Researcher: The target is an excisionase from Bacillota: MAKSIEDLSTKFLLTFEESSIYFGIGKNKLRNMANYSNTPPDWVVHNGNKTLIKRVLLEKYLLNAETI

The starting nanobody is: QWQLVESGGGLVQAGGSLRLSCTASGFTDSPVLMGWYRQTAGNEREWVAHILKSGVAFYADSVKGRFTISRDNAKNTVYLQMNSLKPEDTAVYYCATRRLSSSDPGKGYTYWGQGTPVTVSS

Folding the sequences together gives this model.
Amino acid sequence: MAKSIEDLSTKFLLTFEESSIYFGIGKNKLRNMANYSNTPPDWVVHNGNKTLIKRVLLEKYLLNAETI
Amino acid sequence: QWQLVESGGGLVQAGGSLRLSCTASGFTDSPVLMGWYRQTAGNEREWVAHILKSGVAFYADSVKGRFTISRDNAKNTVYLQMNSLKPEDTAVYYCATRRLSSSDPGKGYTYWGQGTPVTVSS
Repeated sequence: MAKSIEDLSTKFLLTFEESSIYFGIGKNKLRNMANYSNTPPDWVVHNGNKTLIKRVLLEKYLLNAETI
Repeated sequence: QWQLVESGGGLVQAGGSLRLSCTASGFTDSPVLMGWYRQTAGNEREWVAHILKSGVAFYADSVKGRFTISRDNAKNTVYLQMNSLKPEDTAVYYCATRRLSSSDPGKGYTYWGQGTPVTVSS
């Protein structure tokens, strides 16, 4: 069963697949964003070879990524 | 090219309702983030609401519970249902969209409509 947005909204850490469902952003785009520079964004967590997304921080980033 | 066309603004009595629409054209896919801002004379634009492509919505505290944002991805259209309107909601309402750079996330682009005026009389 695919995870619902309601279920995902309670999780702090999401996989790329879960983040793609929750945000509506393609997985490949998310991977490119996460790996853009040698210094990972604050919304990215590396746990061994696994990469996870801090849901709340990515939400905040998207809402505040506007240039003034 | 890119166009954002707002509609639905007008004059309404306090306690009334309005529904704003904004259609985005010239895009090849739905924007990741669509939303609404508002501006009164002499002030900076104030954020009102945003909605993700997935349908997840965010609201400013001042409108939470009274305004509902929704979107139709097939039509690249965002809506703002404004209920229980107050005189302090009087402003020019701007539609905004954000596209993200896949190679530089900090270089996203924000596009603005021309604005639709809303006046709430007491």

Modeller: All structures and binding changes here are computational predictions, not experimental observations.

Researcher: Numbering each chain sequentially, take the binder mutation S54->N: keep or toss?

Modeller: Toss; predicted binding worsens. The binder's S54, in CDR2, hydrogen-bonds to the backbone of target Y22 and rests against target F23. Asparagine gives no reliable pose, so I can only infer that its longer side chain fits poorly so near the target backbone. The starting design remains our reference, the best so far.

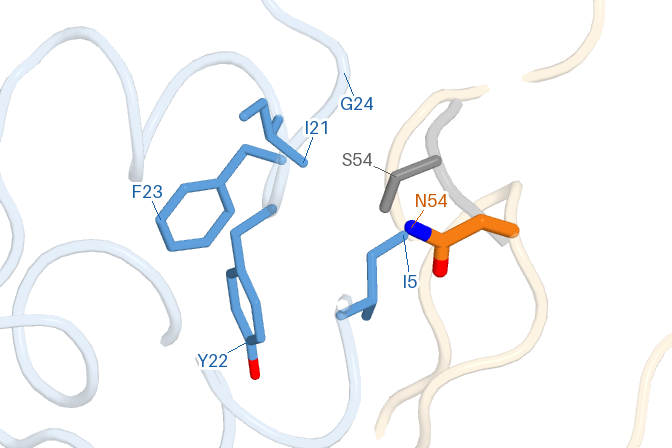
S54->N beside target Y22 and F23, with the old side chain gray, the new one orange and target residues blue. Dashes in these pictures mark polar contacts in a single prediction; the discussion ignores those that don't recur across predictions.

Researcher: Were the binder to carry R98->F, how would it fare?

Modeller: Likely worse than the reference. R98, in CDR3, lies against target A65. Phenylalanine replaces a flexible, charged chain with a rigid ring, and the variant cannot be placed with confidence.

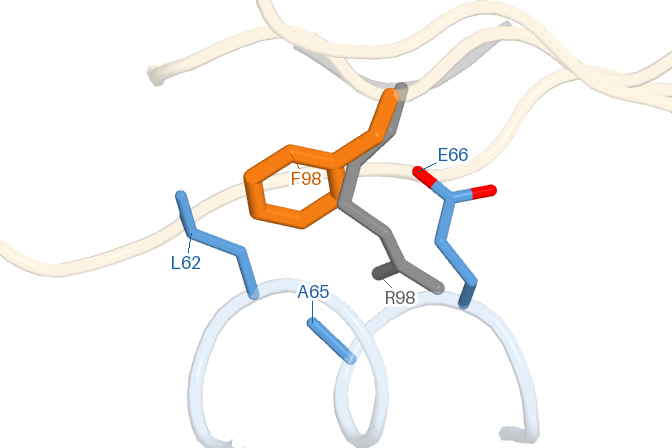
R98->F near target L62, A65 and E66.

Researcher: Would R98->G bind more weakly than the reference, or more strongly?

Modeller: More weakly, by prediction. Glycine removes the side chain that meets target A65, and again the pose is uncertain. Since both a ring and a bare backbone do worse, length or positive charge may matter here.

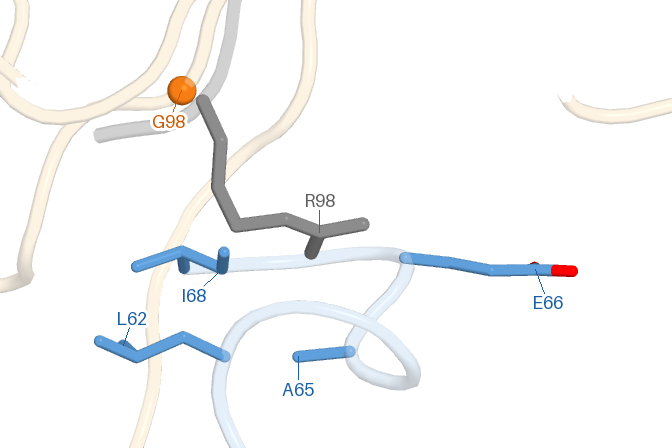
R98->G near target L62, A65, E66 and I68.

Researcher: Is the G108->I variant worse at binding than the reference?

Modeller: No, it's predicted to be better. G108 in CDR3 has no lasting target contact, whereas isoleucine nestles against target Y61 and A65, and its backbone hydrogen-bonds to target T67. Covering that nonpolar surface probably outweighs the lost contact between binder V32 and target I25. This variant becomes the reference.

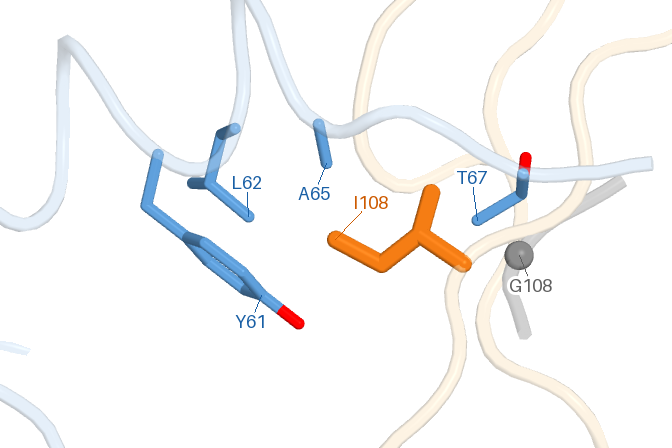
G108->I with target Y61, L62, A65 and T67.

Researcher: Is L33->F/K107->R/T110->S an upgrade for binding?

Modeller: No, it's a predicted downgrade. In CDR1, F33 touches target L62 and L63, as leucine does. In CDR3, neither residue at 107 engages the target steadily, and S110 loses threonine's glancing contact with target T67 and I68. Binder L100 gains contact with target I25. These small differences don't explain the decline or single out a mutation.

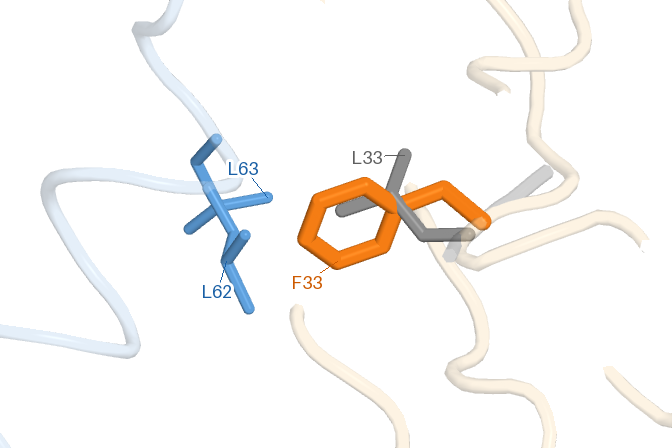
L33->F beside target L62 and L63.

Researcher: L52->I/L100->D/Y109->M: keep or toss?

Modeller: Toss; modelled binding is far worse. In the reference, CDR2's L52 sits against target F23, while CDR3's L100 meets target K29 and M33, and its Y109 grazes target T67 and I68. The variant has no dependable pose. Putting a charged aspartate where leucine covers methionine could be costly, but the mutations aren't separated.

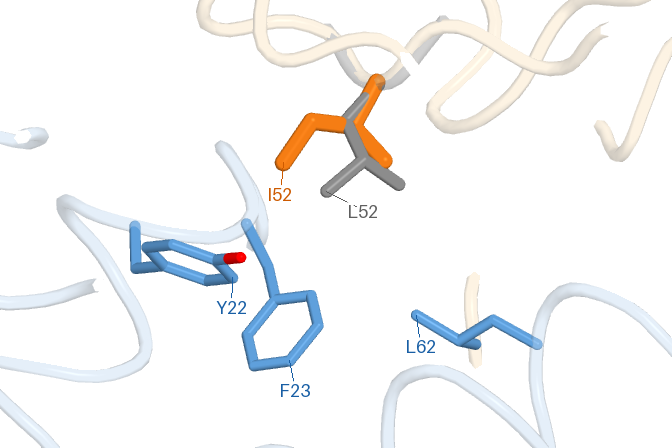
L52->I near target Y22, F23 and L62, with the variant laid onto the earlier design's pose.

Researcher: How would a binder carrying L33->Y fare?

Modeller: Likely worse than the reference. Tyrosine keeps leucine's contacts with target L62 and L63, but target L63 now meets the binder's framework W47 and loses binder F58. Both variants with a ring at binder position 33 fall behind, suggesting that extra bulk disturbs the packing on this helix.

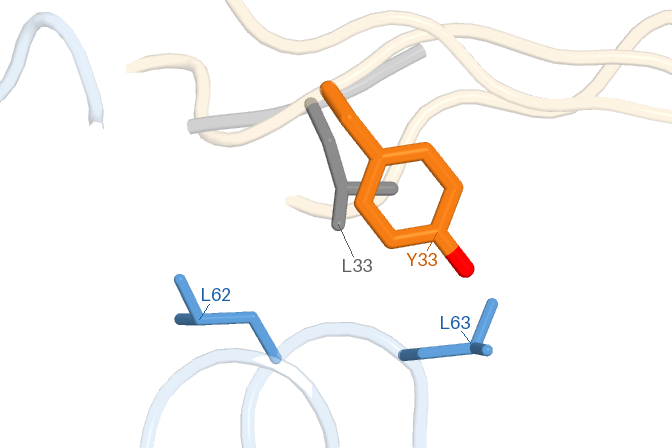
L33->Y beside target L62 and L63.

Researcher: Would G106->L make binding weaker or stronger?

Modeller: Probably neither; the predictions are roughly equal. This CDR3 position keeps its backbone hydrogen bond to target Y61. Leucine adds contact with target M33 and Y36, while binder D104 loses its hydrogen bond to that same Y36. The effects may cancel, and the reference keeps glycine.

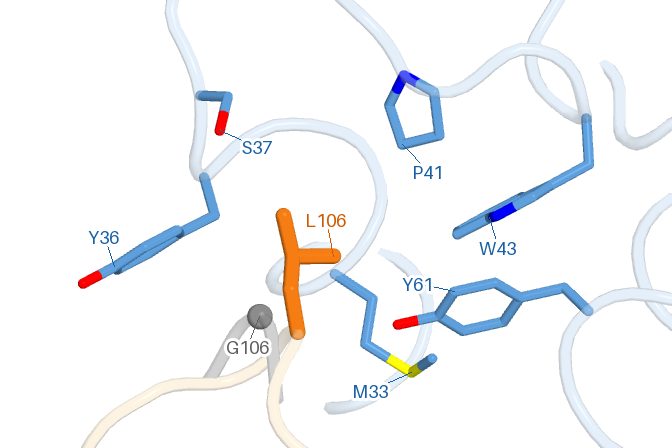
G106->L with target M33, Y36 and Y61.

Researcher: Is L52->W worse at binding than the reference?

Modeller: Yes, it's computed to be worse. Tryptophan retains leucine's contact with target F23 and also reaches target E59 and L62. However, binder V32 and L33 lose target L62, and binder F58 loses target E59. The large ring seems to displace its neighbours, a cost apparently not repaid when binder V32 gains target I25 and binder R98 gains target L63.

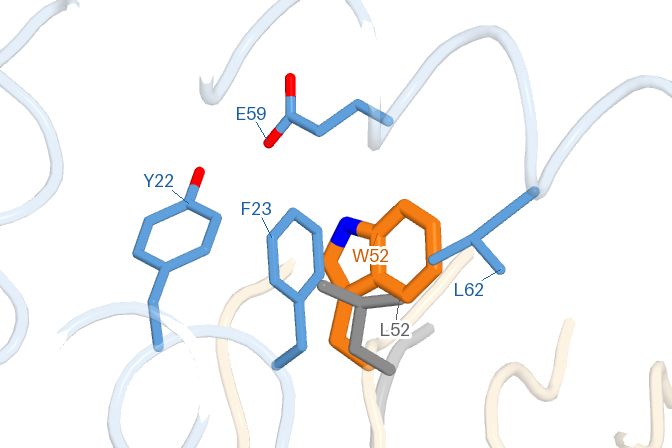
L52->W among target Y22, F23, E59 and L62.

Researcher: Is K107->Q an upgrade over the reference?

Modeller: No, it's predicted to be a sideways move. Neither lysine nor glutamine holds a steady target contact. Binder F58 loses target L63, and binder R98 loses a hydrogen bond to the backbone of target A65, without evident cost. K107 stays.

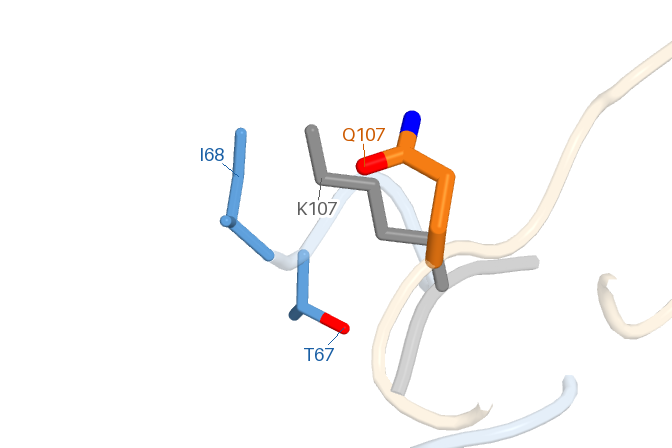
K107->Q near target T67 and I68.

Researcher: R98->K: keep or toss, binding-wise?

Modeller: Keep; predicted binding improves. Arginine touches target A65 and bonds to its backbone, whereas lysine lies against target L63. Binder V32 and L100 gain target I25, and binder L52 gains target Y22, although binder F58 loses target L63 and binder D104 loses its bond to target Y36. Lysine preserves the flexible, positive chain that phenylalanine and glycine lack, and its smaller tip may let the loops settle better. The reference now carries G108->I and R98->K.

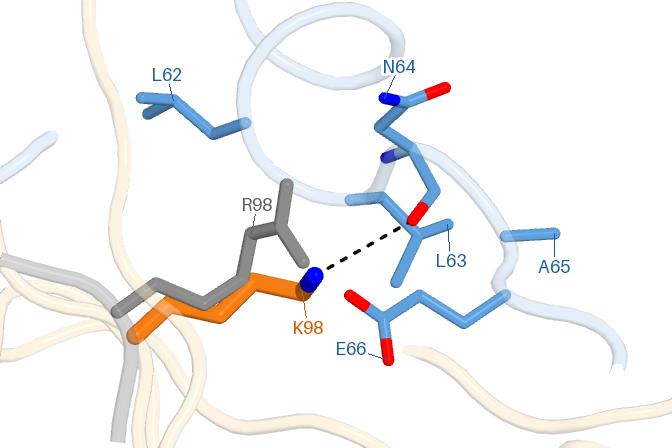
R98->K alongside target L62, L63 and A65.

Researcher: Were the binder to carry G106->D, how would it compare?

Modeller: Likely on par with the reference. Aspartate touches and hydrogen-bonds to target Y36, and the backbone bond to target Y61 persists. With leucine also making little difference, the backbone seems to be what counts here. Glycine stays.

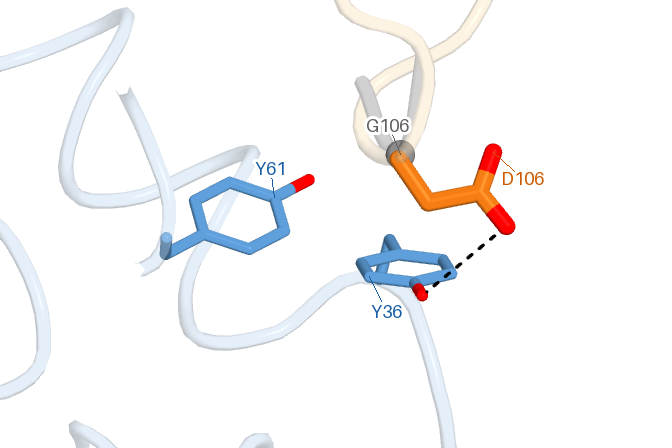
G106->D with target Y36 and Y61.

Researcher: Would F58->R/S101->M/P105->G bind more weakly or more strongly?

Modeller: More strongly, the prediction says. In CDR2, F58 merely rests against target E59; arginine forms a salt bridge with it and hydrogen-bonds to target Y22, despite the like charge of target R55 nearby. Binder H50 also gains a hydrogen bond to target E59. In CDR3, M101 loses serine's backbone bond to target K29, and G105 only brushes target M33 and Y36, where proline sits against both and target N32. The new polar network plausibly drives the gain, but no variant isolates it. All three mutations enter the reference.

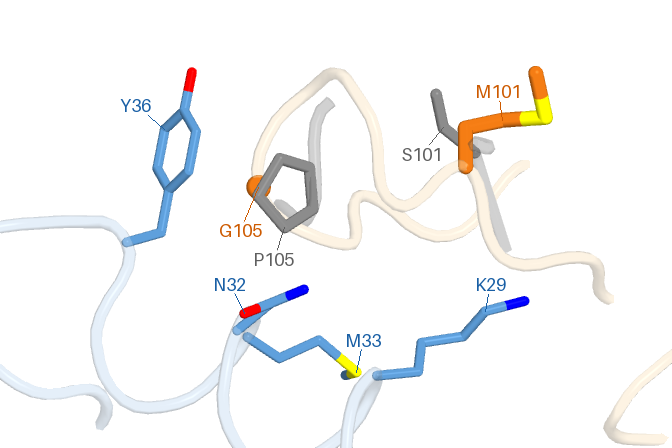
P105->G and S101->M near target K29, N32, M33 and Y36.

Researcher: Is K53->N/S54->I/T110->L worse at binding than the reference?

Modeller: Yes, it's predicted to be much worse. In the reference, binder K53 meets target G24, binder S54 bonds to the backbone of target Y22, and binder T110 skims target A65, E66 and T67. No trustworthy pose emerges for the variant. Isoleucine cannot make serine's side-chain hydrogen bond, and a need for serine would fit the S54->N result, though the other mutations may contribute.

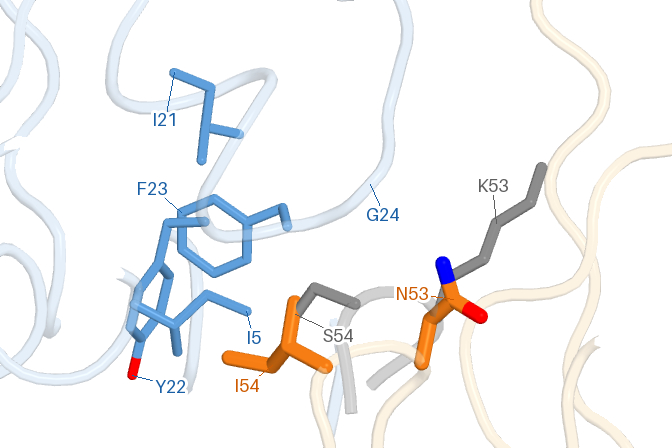
S54->I and K53->N beside target Y22, F23 and G24.

Researcher: Is L100->Q/K107->D/Y109->V an upgrade?

Modeller: No, a downgrade is expected, and the pose shifts. Binder Q100 keeps target I25 and bonds to the backbone of target G26, but gives up leucine's contacts with target K29 and M33. Binder position 107, previously just grazing target Y61, now forms a salt bridge with target K29 and touches target I68; binder position 109 stays peripheral. Binder Y37 and K98 gain bonds to the target backbone, but binder L33 leaves target L62 and L63, and binder K53 leaves target G24. The new polar contacts apparently cannot replace the lost packing.

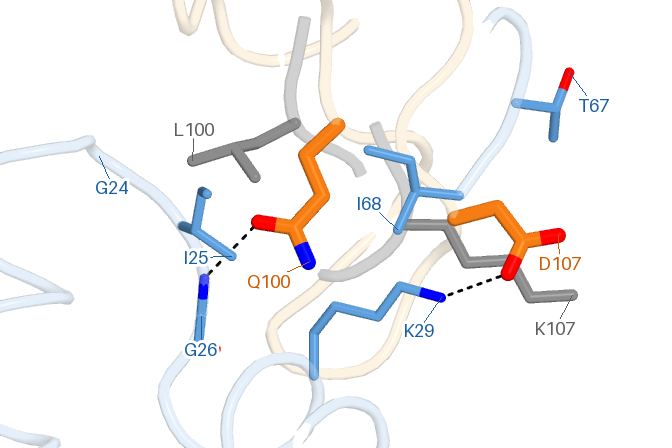
L100->Q and K107->D with target I25, G26, K29 and I68, the old binder laid onto the new pose.

Researcher: V56->L: keep or toss?

Modeller: Toss; computed binding worsens. Both side chains at this CDR2 position contact target I5 and Y22, so the contacts don't explain it. Perhaps the shorter valine fits the space better.

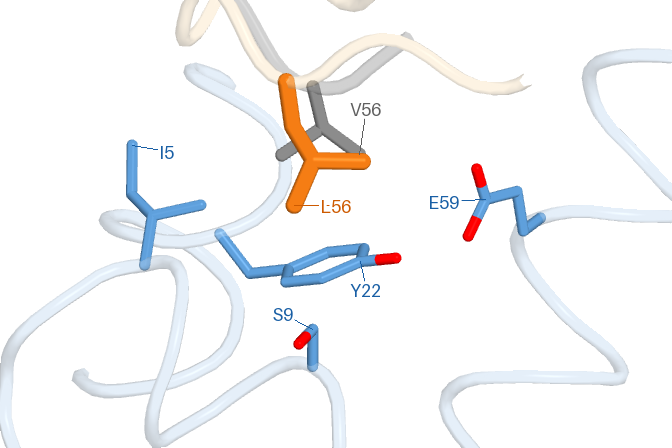
V56->L beside target I5 and Y22.

Researcher: How would the binder fare with K53->G?

Modeller: Likely worse than the reference. In CDR2, glycine trades lysine's contact with target G24 for a backbone-to-backbone hydrogen bond with target F23, and binder L100 loses target I25. Lost packing, or a looser loop, may outweigh the new bond.

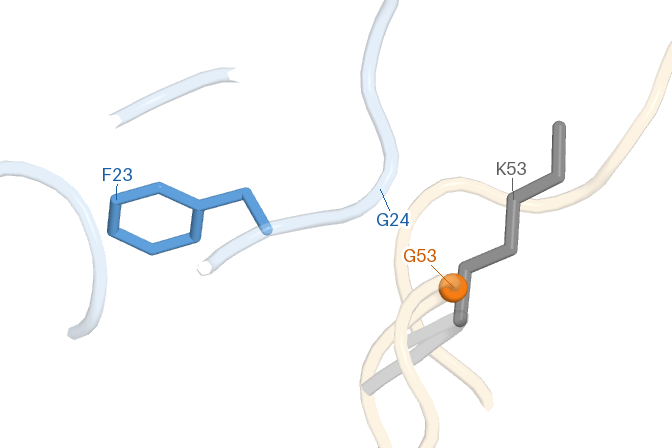
K53->G beside target F23 and G24.

Researcher: Which design comes out best overall?

Modeller: The one carrying F58->R/R98->K/S101->M/P105->G/G108->I. It is predicted to bind far better than the start, with moderate confidence in its interface. Its sequence is: QWQLVESGGGLVQAGGSLRLSCTASGFTDSPVLMGWYRQTAGNEREWVAHILKSGVARYADSVKGRFTISRDNAKNTVYLQMNSLKPEDTAVYYCATKRLMSSDGGKIYTYWGQGTPVTVSS

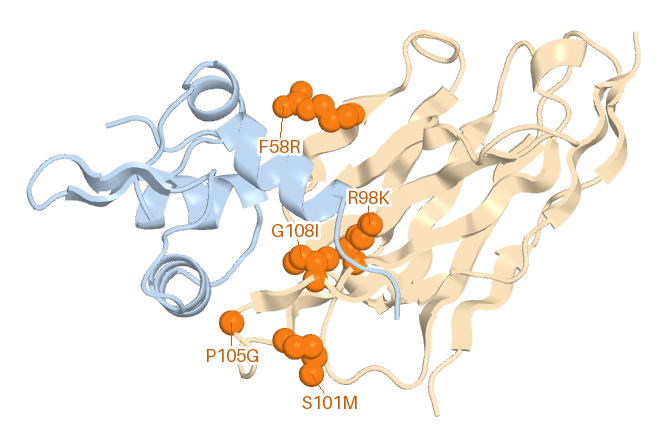
The whole final complex, with the target pale blue, the binder pale orange and side chains that differ from the start as orange spheres.

Researcher: What does this target want from a binder?

Modeller: The predictions favor aliphatic side chains on its nonpolar patches: binder I108 against target Y61, L62 and A65, binder L33 against target L62 and L63, and binder L100 against target I25, K29 and M33. At binder position 98 they prefer lysine, which in the final design touches target L63 and bonds to its backbone.

Around target Y22 and F23, they favor a closely fitting CDR2, with modestly sized L52 and V56, a small hydrogen-bonding serine at 54, and K53 lying against target G24. Target E59 appears to suit polar partners, binder R58 and H50, though arginine's support comes from a combined variant. Binder position 106 bonds to target Y61 through its backbone and tolerates leucine or aspartate.

The predictions argue against aromatic bulk at binder positions 33, 52 and 98, larger side chains at 54 and 56, and glycine at 53 or 98. Less certainly, since other mutations come along with them, they also disfavor polar replacements for binder L100.